Client: The target is an Lrp/AsnC family transcriptional regulator from Actinomycetes.

Target sequence: MAGLDETDLRILAELRADGRLSMRALAERVHVSRAGCYSRVERLHRDGVITGYTAVTDPRKVGKGLAAYVYLKVRQNSWRAVRAALNHIDEIEHGALVSGENDLIIFVRTADADSLRDLVFERLQTMDDVVSTQTVLVFDEL

Starting minibinder sequence: MERPRQLVLDLLREGAEYAIVVPWDKEKRPPYGVSAHARKLRTERARRDLRELQAEIKDLNTRDEVWDVAEAAVEAYDQWKAEEAAQ

Structure prediction before any mutation:
Amino acid sequence: MAGLDETDLRILAELRADGRLSMRALAERVHVSRAGCYSRVERLHRDGVITGYTAVTDPRKVGKGLAAYVYLKVRQNSWRAVRAALNHIDEIEHGALVSGENDLIIFVRTADADSLRDLVFERLQTMDDVVSTQTVLVFDEL
Amino acid sequence: MERPRQLVLDLLREGAEYAIVVPWDKEKRPPYGVSAHARKLRTERARRDLRELQAEIKDLNTRDEVWDVAEAAVEAYDQWKAEEAAQ
Repeated sequence: MAGLDETDLRILAELRADGRLSMRALAERVHVSRAGCYSRVERLHRDGVITGYTAVTDPRKVGKGLAAYVYLKVRQNSWRAVRAALNHIDEIEHGALVSGENDLIIFVRTADADSLRDLVFERLQTMDDVVSTQTVLVFDEL
Repeated sequence: MERPRQLVLDLLREGAEYAIVVPWDKEKRPPYGVSAHARKLRTERARRDLRELQAEIKDLNTRDEVWDVAEAAVEAYDQWKAEEAAQ
């Protein structure tokens, strides 16, 4: 019924900044009892508000120091099939359906220019449903 | 690709924000292209360098040629980042 209250939102913000906080540290930061904090976190998991945790890494140190956006146009009524195929490409960090001239945008990380070329030429442009791509190199991230 | 690489490096050293864009369209002939774009062109030298880069790459349209430009841009950026880290 009621959605997230202000304490829930603070918990989420703290966990987004540091997902390894102990329940004690989290409770202290958001000014609730440990029991209250545990109950809220458990509910956030149960209700699917928290869907997982992840490590944040330095892309260069994990061999993925080159980034690019790739815009794709796809054949009419094929975006779901293309989306499903894209889910098998580990280099894609995220993607979206977009409005305008292109149908999809993906953000990719690869080791180098050769790897990016192979991804674009051998994996993306070979999909029958992909009509065009536009690769934009990313040199720095905000 | 020595000249384009140097021009990208010069633009970075001059504080420009630039992008290399590599389009492909299976229905176009030729299907490949490459273009350069920049912002924050604060000096006449920076504006000249962009125009020269655009001129150097405007007729490139084979798969290998367009990607050589992208690779040159990556190499220039890596060199510029190394210079920045050494300060």

Consultant: All structures and binding effects here are predicted by computation, not measured in a laboratory.

Client: What does A19I/E71V do in the first trial?

Consultant: The pair is predicted to improve binding and becomes the running best. In the binder's third helix, E71 lies against target A113, close to the like charge of target D114. V71 drops that charge and only grazes A113. On the binder's first strand, A19 has no steady target contact, while I19 brushes target V136. Relief of repulsion is a plausible cause, but neither mutation is tested alone.

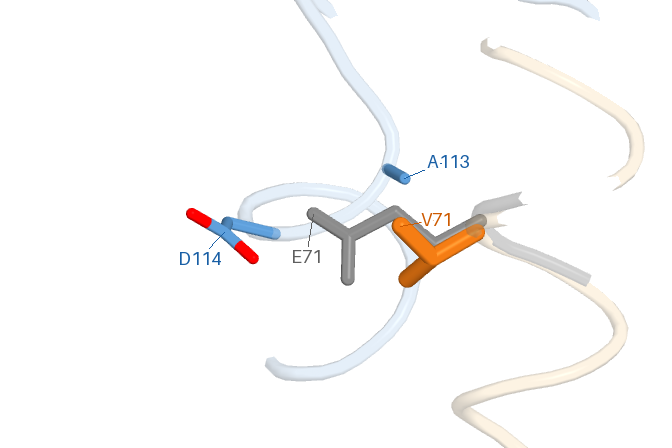
E71V beside target A113 and D114, with the old side chain gray, the new one orange and target residues blue. Only one of the repeated predictions is pictured each time, with dashes for its possible hydrogen bonds; the discussion ignores those that don't recur across predictions.

Client: What about Y18K, on that strand?

Consultant: The predicted effect is strongly negative. Binder Y18 rests against target F139, and with lysine the complex has no reliable predicted arrangement. A charged side chain probably makes a poor neighbor for that nonpolar ring.

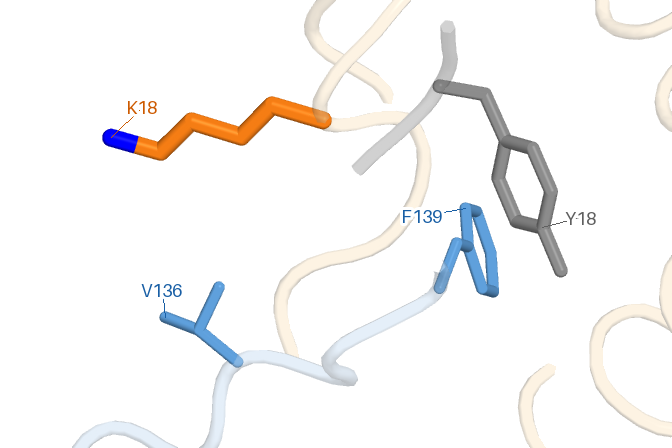
Y18K with target V136 and F139.

Client: How does W24Y fare, farther along the strand?

Consultant: Predicted affinity is lower. Binder W24 spreads across target Q125, V130, V131, S132 and T133. Tyrosine keeps the backbone hydrogen bond to T133 but packs only against Q125. Binder K26 gains a hydrogen bond to the backbone of target M127, and binder E27 meets target V131, yet these apparently cannot make up for the smaller ring.

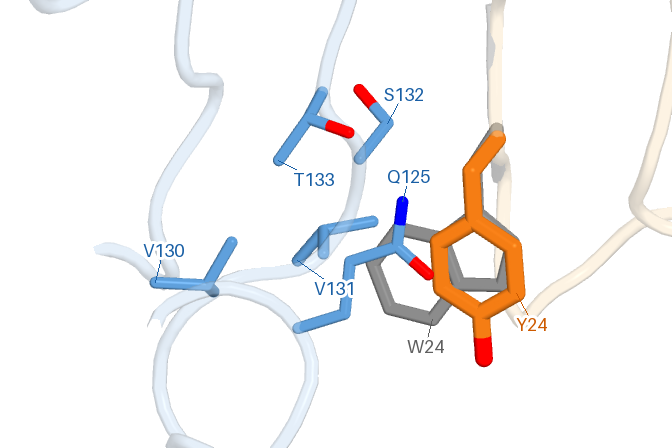
W24Y with target Q125 and V130 through T133.

Client: And W67K, in the third helix?

Consultant: It is predicted to impair binding severely. Binder W67 lies against target L116, R117 and F121 and hydrogen-bonds to the backbone of target A113. The lysine variant cannot be placed with confidence. A flexible cation likely fails to replace the broad ring on this helical patch, especially beside positive R117.

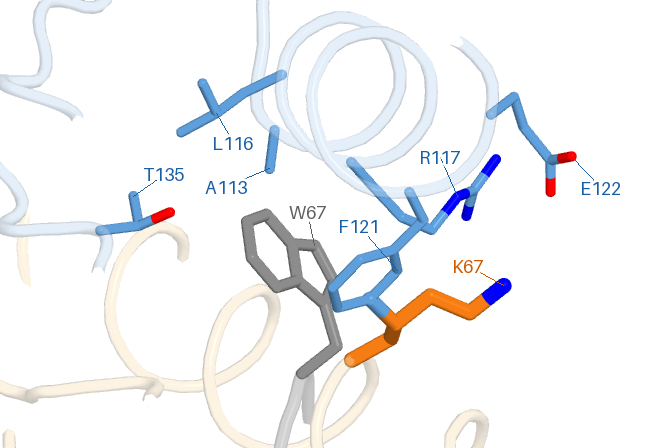
W67K with target residues including A113, L116, R117 and F121.

Client: What happens with L12F, in the first helix?

Consultant: It is far inferior to the running best by the score. Binder L12 makes no steady contact with the target, and the phenylalanine variant has no dependable docked structure, so the contacts do not explain the loss.

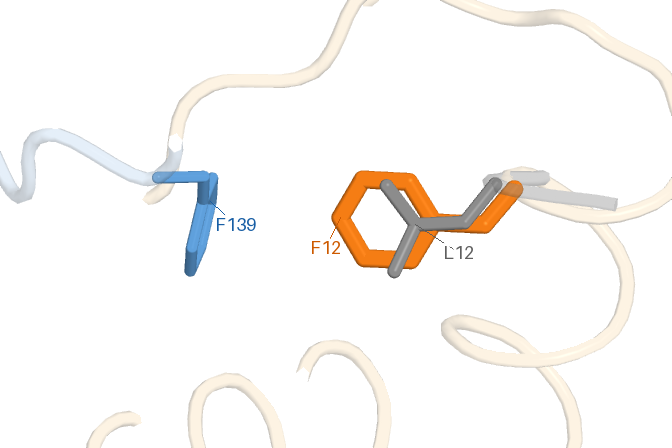
L12F with target F139.

Client: What does W24R do?

Consultant: It is predicted to be highly damaging. Binder W24 covers target Q125 and the stretch from V130 to T133, whereas arginine leaves the binding mode uncertain. Together with the tyrosine result, this suggests that the site needs a broad aromatic surface, which a long, charged side chain cannot supply.

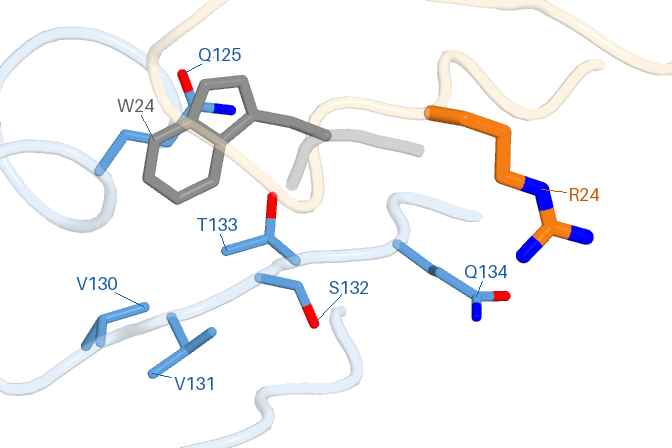
W24R laid onto the earlier design's pose, with target Q125 and V130 through Q134.

Client: How about Y32V, in the loop after the strand?

Consultant: Predicted affinity is much lower. Binder Y32 leans on target F121, and no convincing complex emerges with valine. Although hydrophobic, valine may be too short to reach that ring from the loop.

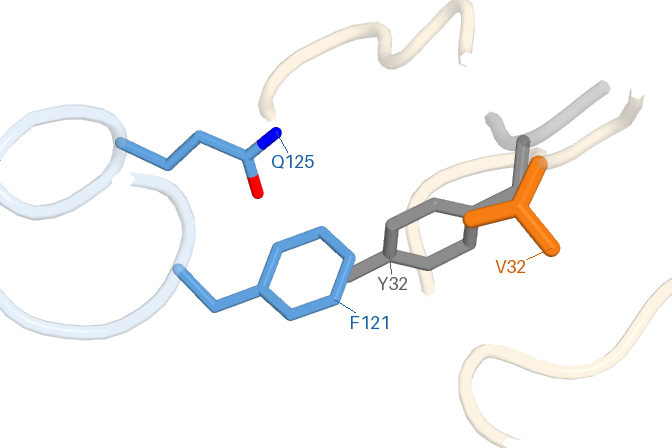
Y32V with target F121 and Q125.

Client: And A70P?

Consultant: The predicted effect is sharply negative. Binder A70 only skims target L137, and the proline variant has no trustworthy placement. Proline lacks the backbone hydrogen needed within a helix, so it may distort the third helix, which also presents binder W67, V74 and Y77 to the target.

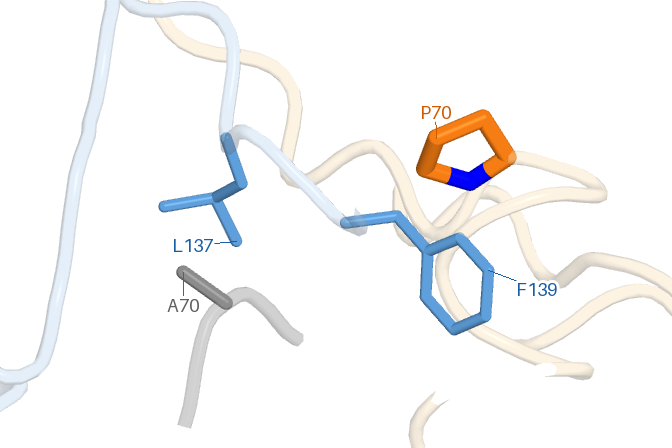
A70P laid onto the earlier design's pose, with target L137 and F139.

Client: What comes of Y18V?

Consultant: It is predicted to be advantageous and joins A19I/E71V in the running best. Like the tyrosine, binder V18 sits against target F139. Set beside Y18K, this suggests that the position needs nonpolar contact but no ring. Valine's branched shape also generally suits a strand.

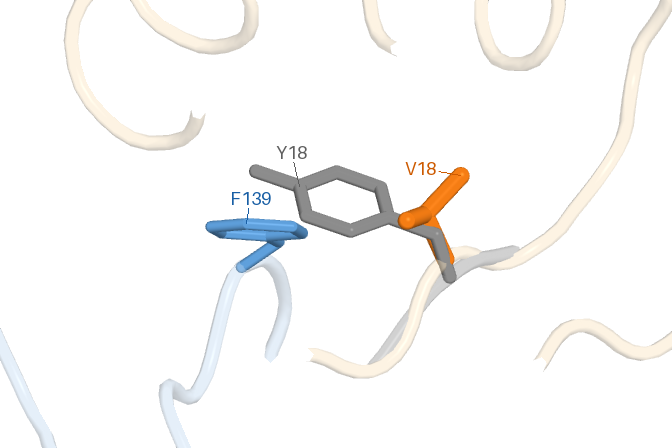
Y18V with target F139.

Client: How does K26L compare with that design?

Consultant: It is inferior by the score. From a binder loop, K26 hydrogen-bonds to the backbone of target D128 and V130. Leucine loses those bonds while keeping the packing and backbone pairing with target V131, and binder W24 gains contact with V130. Lysine's amino group seems worth keeping despite the like charge of target R75 nearby.

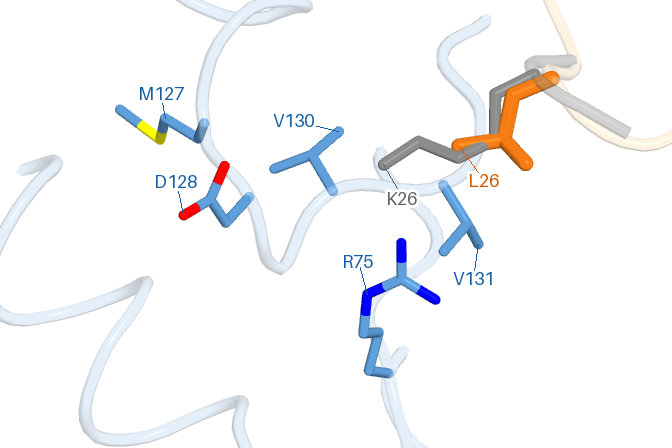
K26L with target R75, M127, D128, V130 and V131.

Client: What does W24Y do now that the binder carries V18?

Consultant: Again it is predicted to impair binding. Tyrosine retains the contact with target Q125 and the backbone bond to target T133, but gives up packing along V131 to T133. Binder K26 also trades its bond to the backbone of target D128 for one to M127. The single ring still appears to cover too little surface.

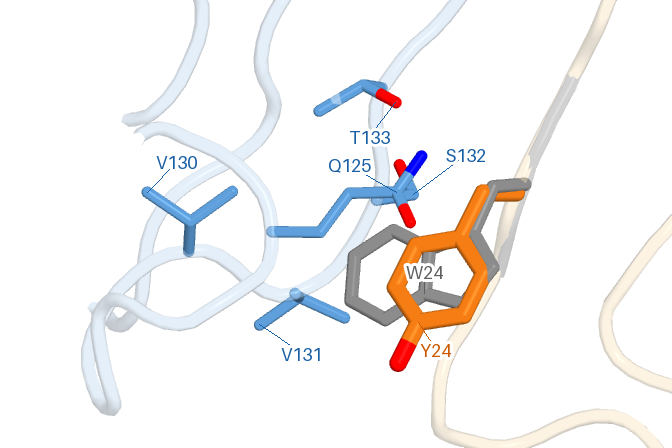
W24Y with target Q125, V130, V131, S132 and T133.

Client: And the charge reversal R63D, in the third helix?

Consultant: It is predicted to be tolerated, with little change, so the running best keeps R63. That arginine contacts target F121 and forms a salt bridge with target E122, but sits near positive target R117. Aspartate pairs with R117 instead. Binder W67 loses its contacts with target A113 and F121 and gains target V120, while binder V71 settles against A113. The gains and losses may roughly cancel.

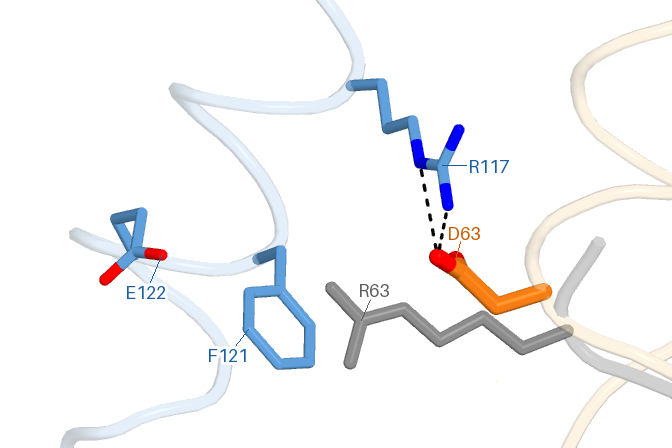
R63D with target R117, F121 and E122.

Client: What does L12F do on the present running best?

Consultant: This time predicted affinity is higher, and the mutation is carried forward. Where binder L12 has no steady contact, F12 reaches target F139. Binder Y77 also gains a hydrogen bond to target D140, while binder D64 loses a salt bridge to target R117. The only sequence difference from the earlier L12F trial is Y18V. Perhaps rings at both 12 and 18 crowd each other near F139, and valine leaves room. A mutation's effect can reverse when a neighbor changes.

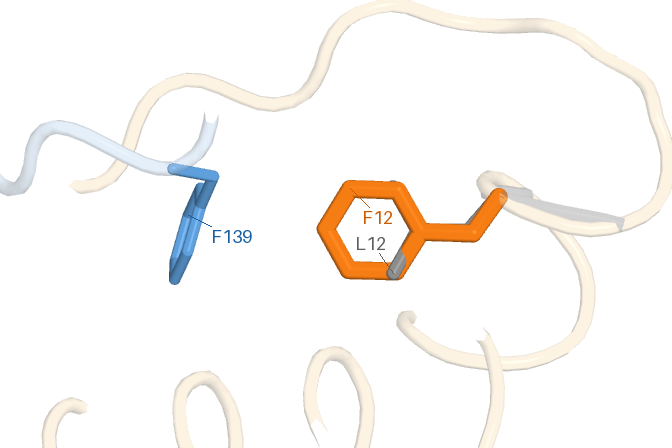
L12F beside target F139.

Client: How does I20V fare, on the first strand?

Consultant: The predicted effect is negative. Binder I20 touches both L137 and F139 of the target. Valine keeps the packing and backbone bond with L137 but, one carbon smaller, loses F139. Binder D64 regains its salt bridge with target R117, which apparently does not compensate.

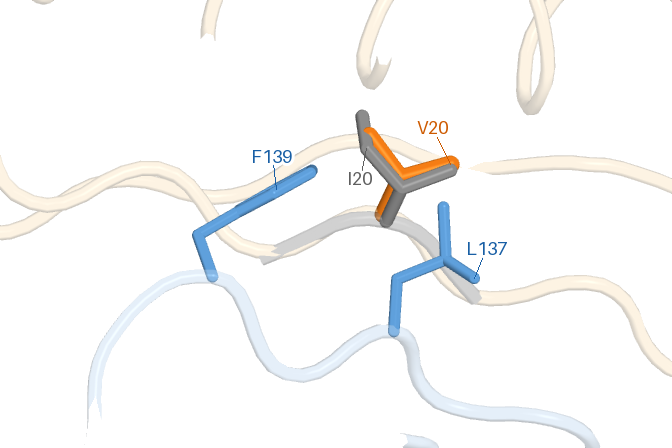
I20V with target L137 and F139.

Client: What about D68G?

Consultant: The prediction is essentially unchanged, and the running best stays as it is. Neither aspartate nor glycine at this position in the binder's third helix has a steady target contact, which probably explains the indifference.

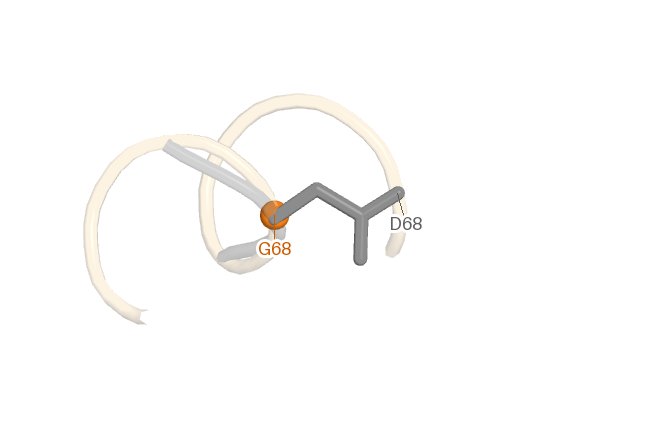
D68G, with no target residue close enough to be drawn.

Client: And V22T/V74D together?

Consultant: The pair is predicted to be very damaging. On the binder strand, T22 keeps V22's backbone bond to target T135. In the third helix, V74 nestles against target L66, whereas D74 makes only glancing contact with target L66, A113 and F139. Binder Y32 loses target F121 and binder Y77 loses its bond to target D140, although binder D64 pairs with target R117. A charge in a nonpolar patch is a likely cause, but the trial does not separate the mutations.

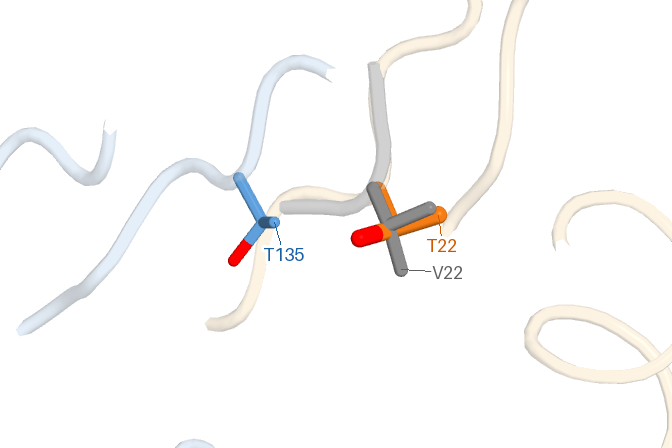
V22T with target T135.

Client: What does V21S do?

Consultant: Its predicted effect is about neutral, and it is not carried forward. On the binder strand, V21 lies against target Q134 and V136, while serine hydrogen-bonds to Q134. This partly polar site seems to accept either kind of contact.

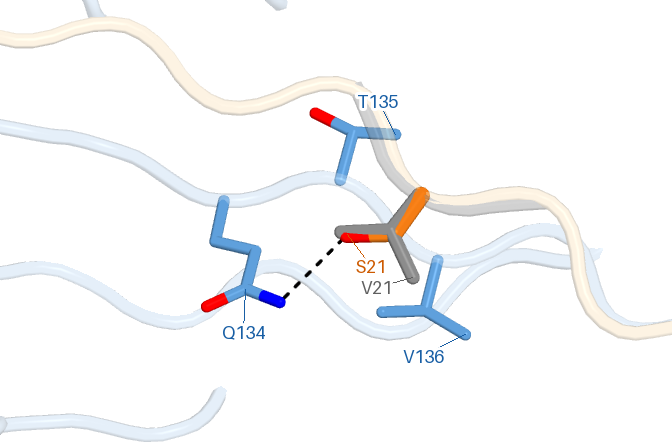
V21S with target Q134, T135 and V136.

Client: How about K26L/K81T?

Consultant: Predicted affinity is lower than for the running best. Binder L26 again keeps its contacts with target V131 but loses lysine's bonds to the backbone of target D128 and V130. In the third helix, K81T removes a like charge near target R60 and makes no steady contact. Binder Y77 loses its bond to target D140. The result matches the earlier K26L trial, but the effect of K81T alone is unknown.

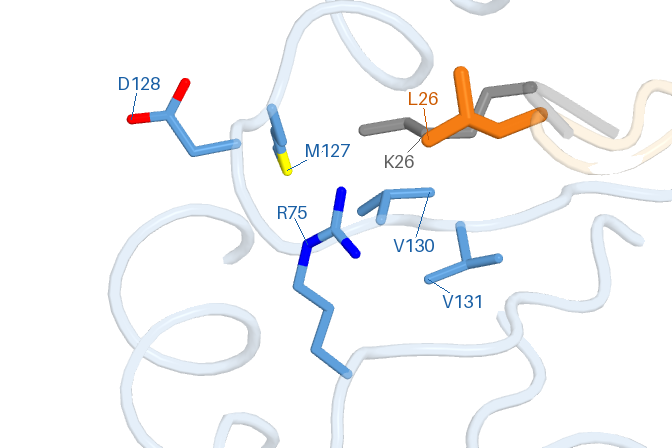
K26L beside target R75, M127, D128, V130 and V131.

Client: Which design comes out best overall?

Consultant: The one carrying L12F/Y18V/A19I/E71V. It is far superior to the start by the score, and its interface is predicted with confidence.

Its sequence: MERPRQLVLDLFREGAEVIIVVPWDKEKRPPYGVSAHARKLRTERARRDLRELQAEIKDLNTRDEVWDVAVAAVEAYDQWKAEEAAQ

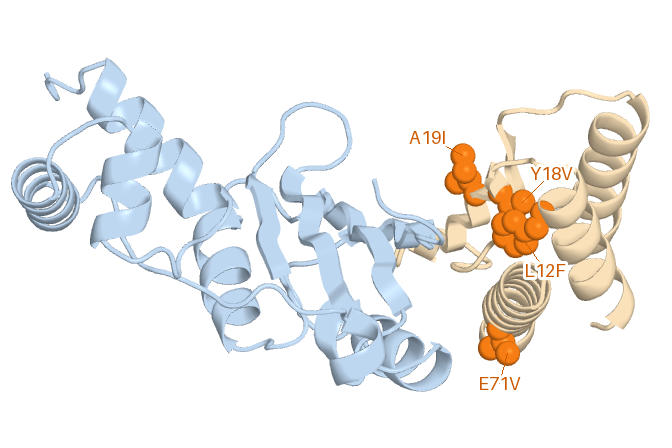
The whole final complex, with the target pale blue, the binder pale orange and side chains that differ from the start as orange spheres.

Client: So what does this target want from a binder?

Consultant: The predictions favor backbone pairing of binder I20, V22, W24 and K26 with target L137, T135, T133 and V131. Along that binder stretch, they prefer isoleucine's reach at 20, tryptophan's breadth at 24 and lysine's hydrogen bonds at 26. The target's helical patch around L116, R117 and F121 favors the large aromatics at binder 32 and 67.

Around target F139, they favor a fitted nonpolar cluster including binder F12, I20, A73 and Y77, with F12 helping when 18 is valine and hurting when it is tyrosine. Binder V74 covers target L66, though its importance, like the benefit of I19 and V71, is inferred only from paired mutations. Binder positions 21, 63 and 68 tolerate the substitutions tried.

The predictions argue against positive charges replacing the rings at binder 18, 24 or 67, smaller side chains at 20, 24 or 32, proline within the third helix and, more tentatively, acidic residues at 71 or 74.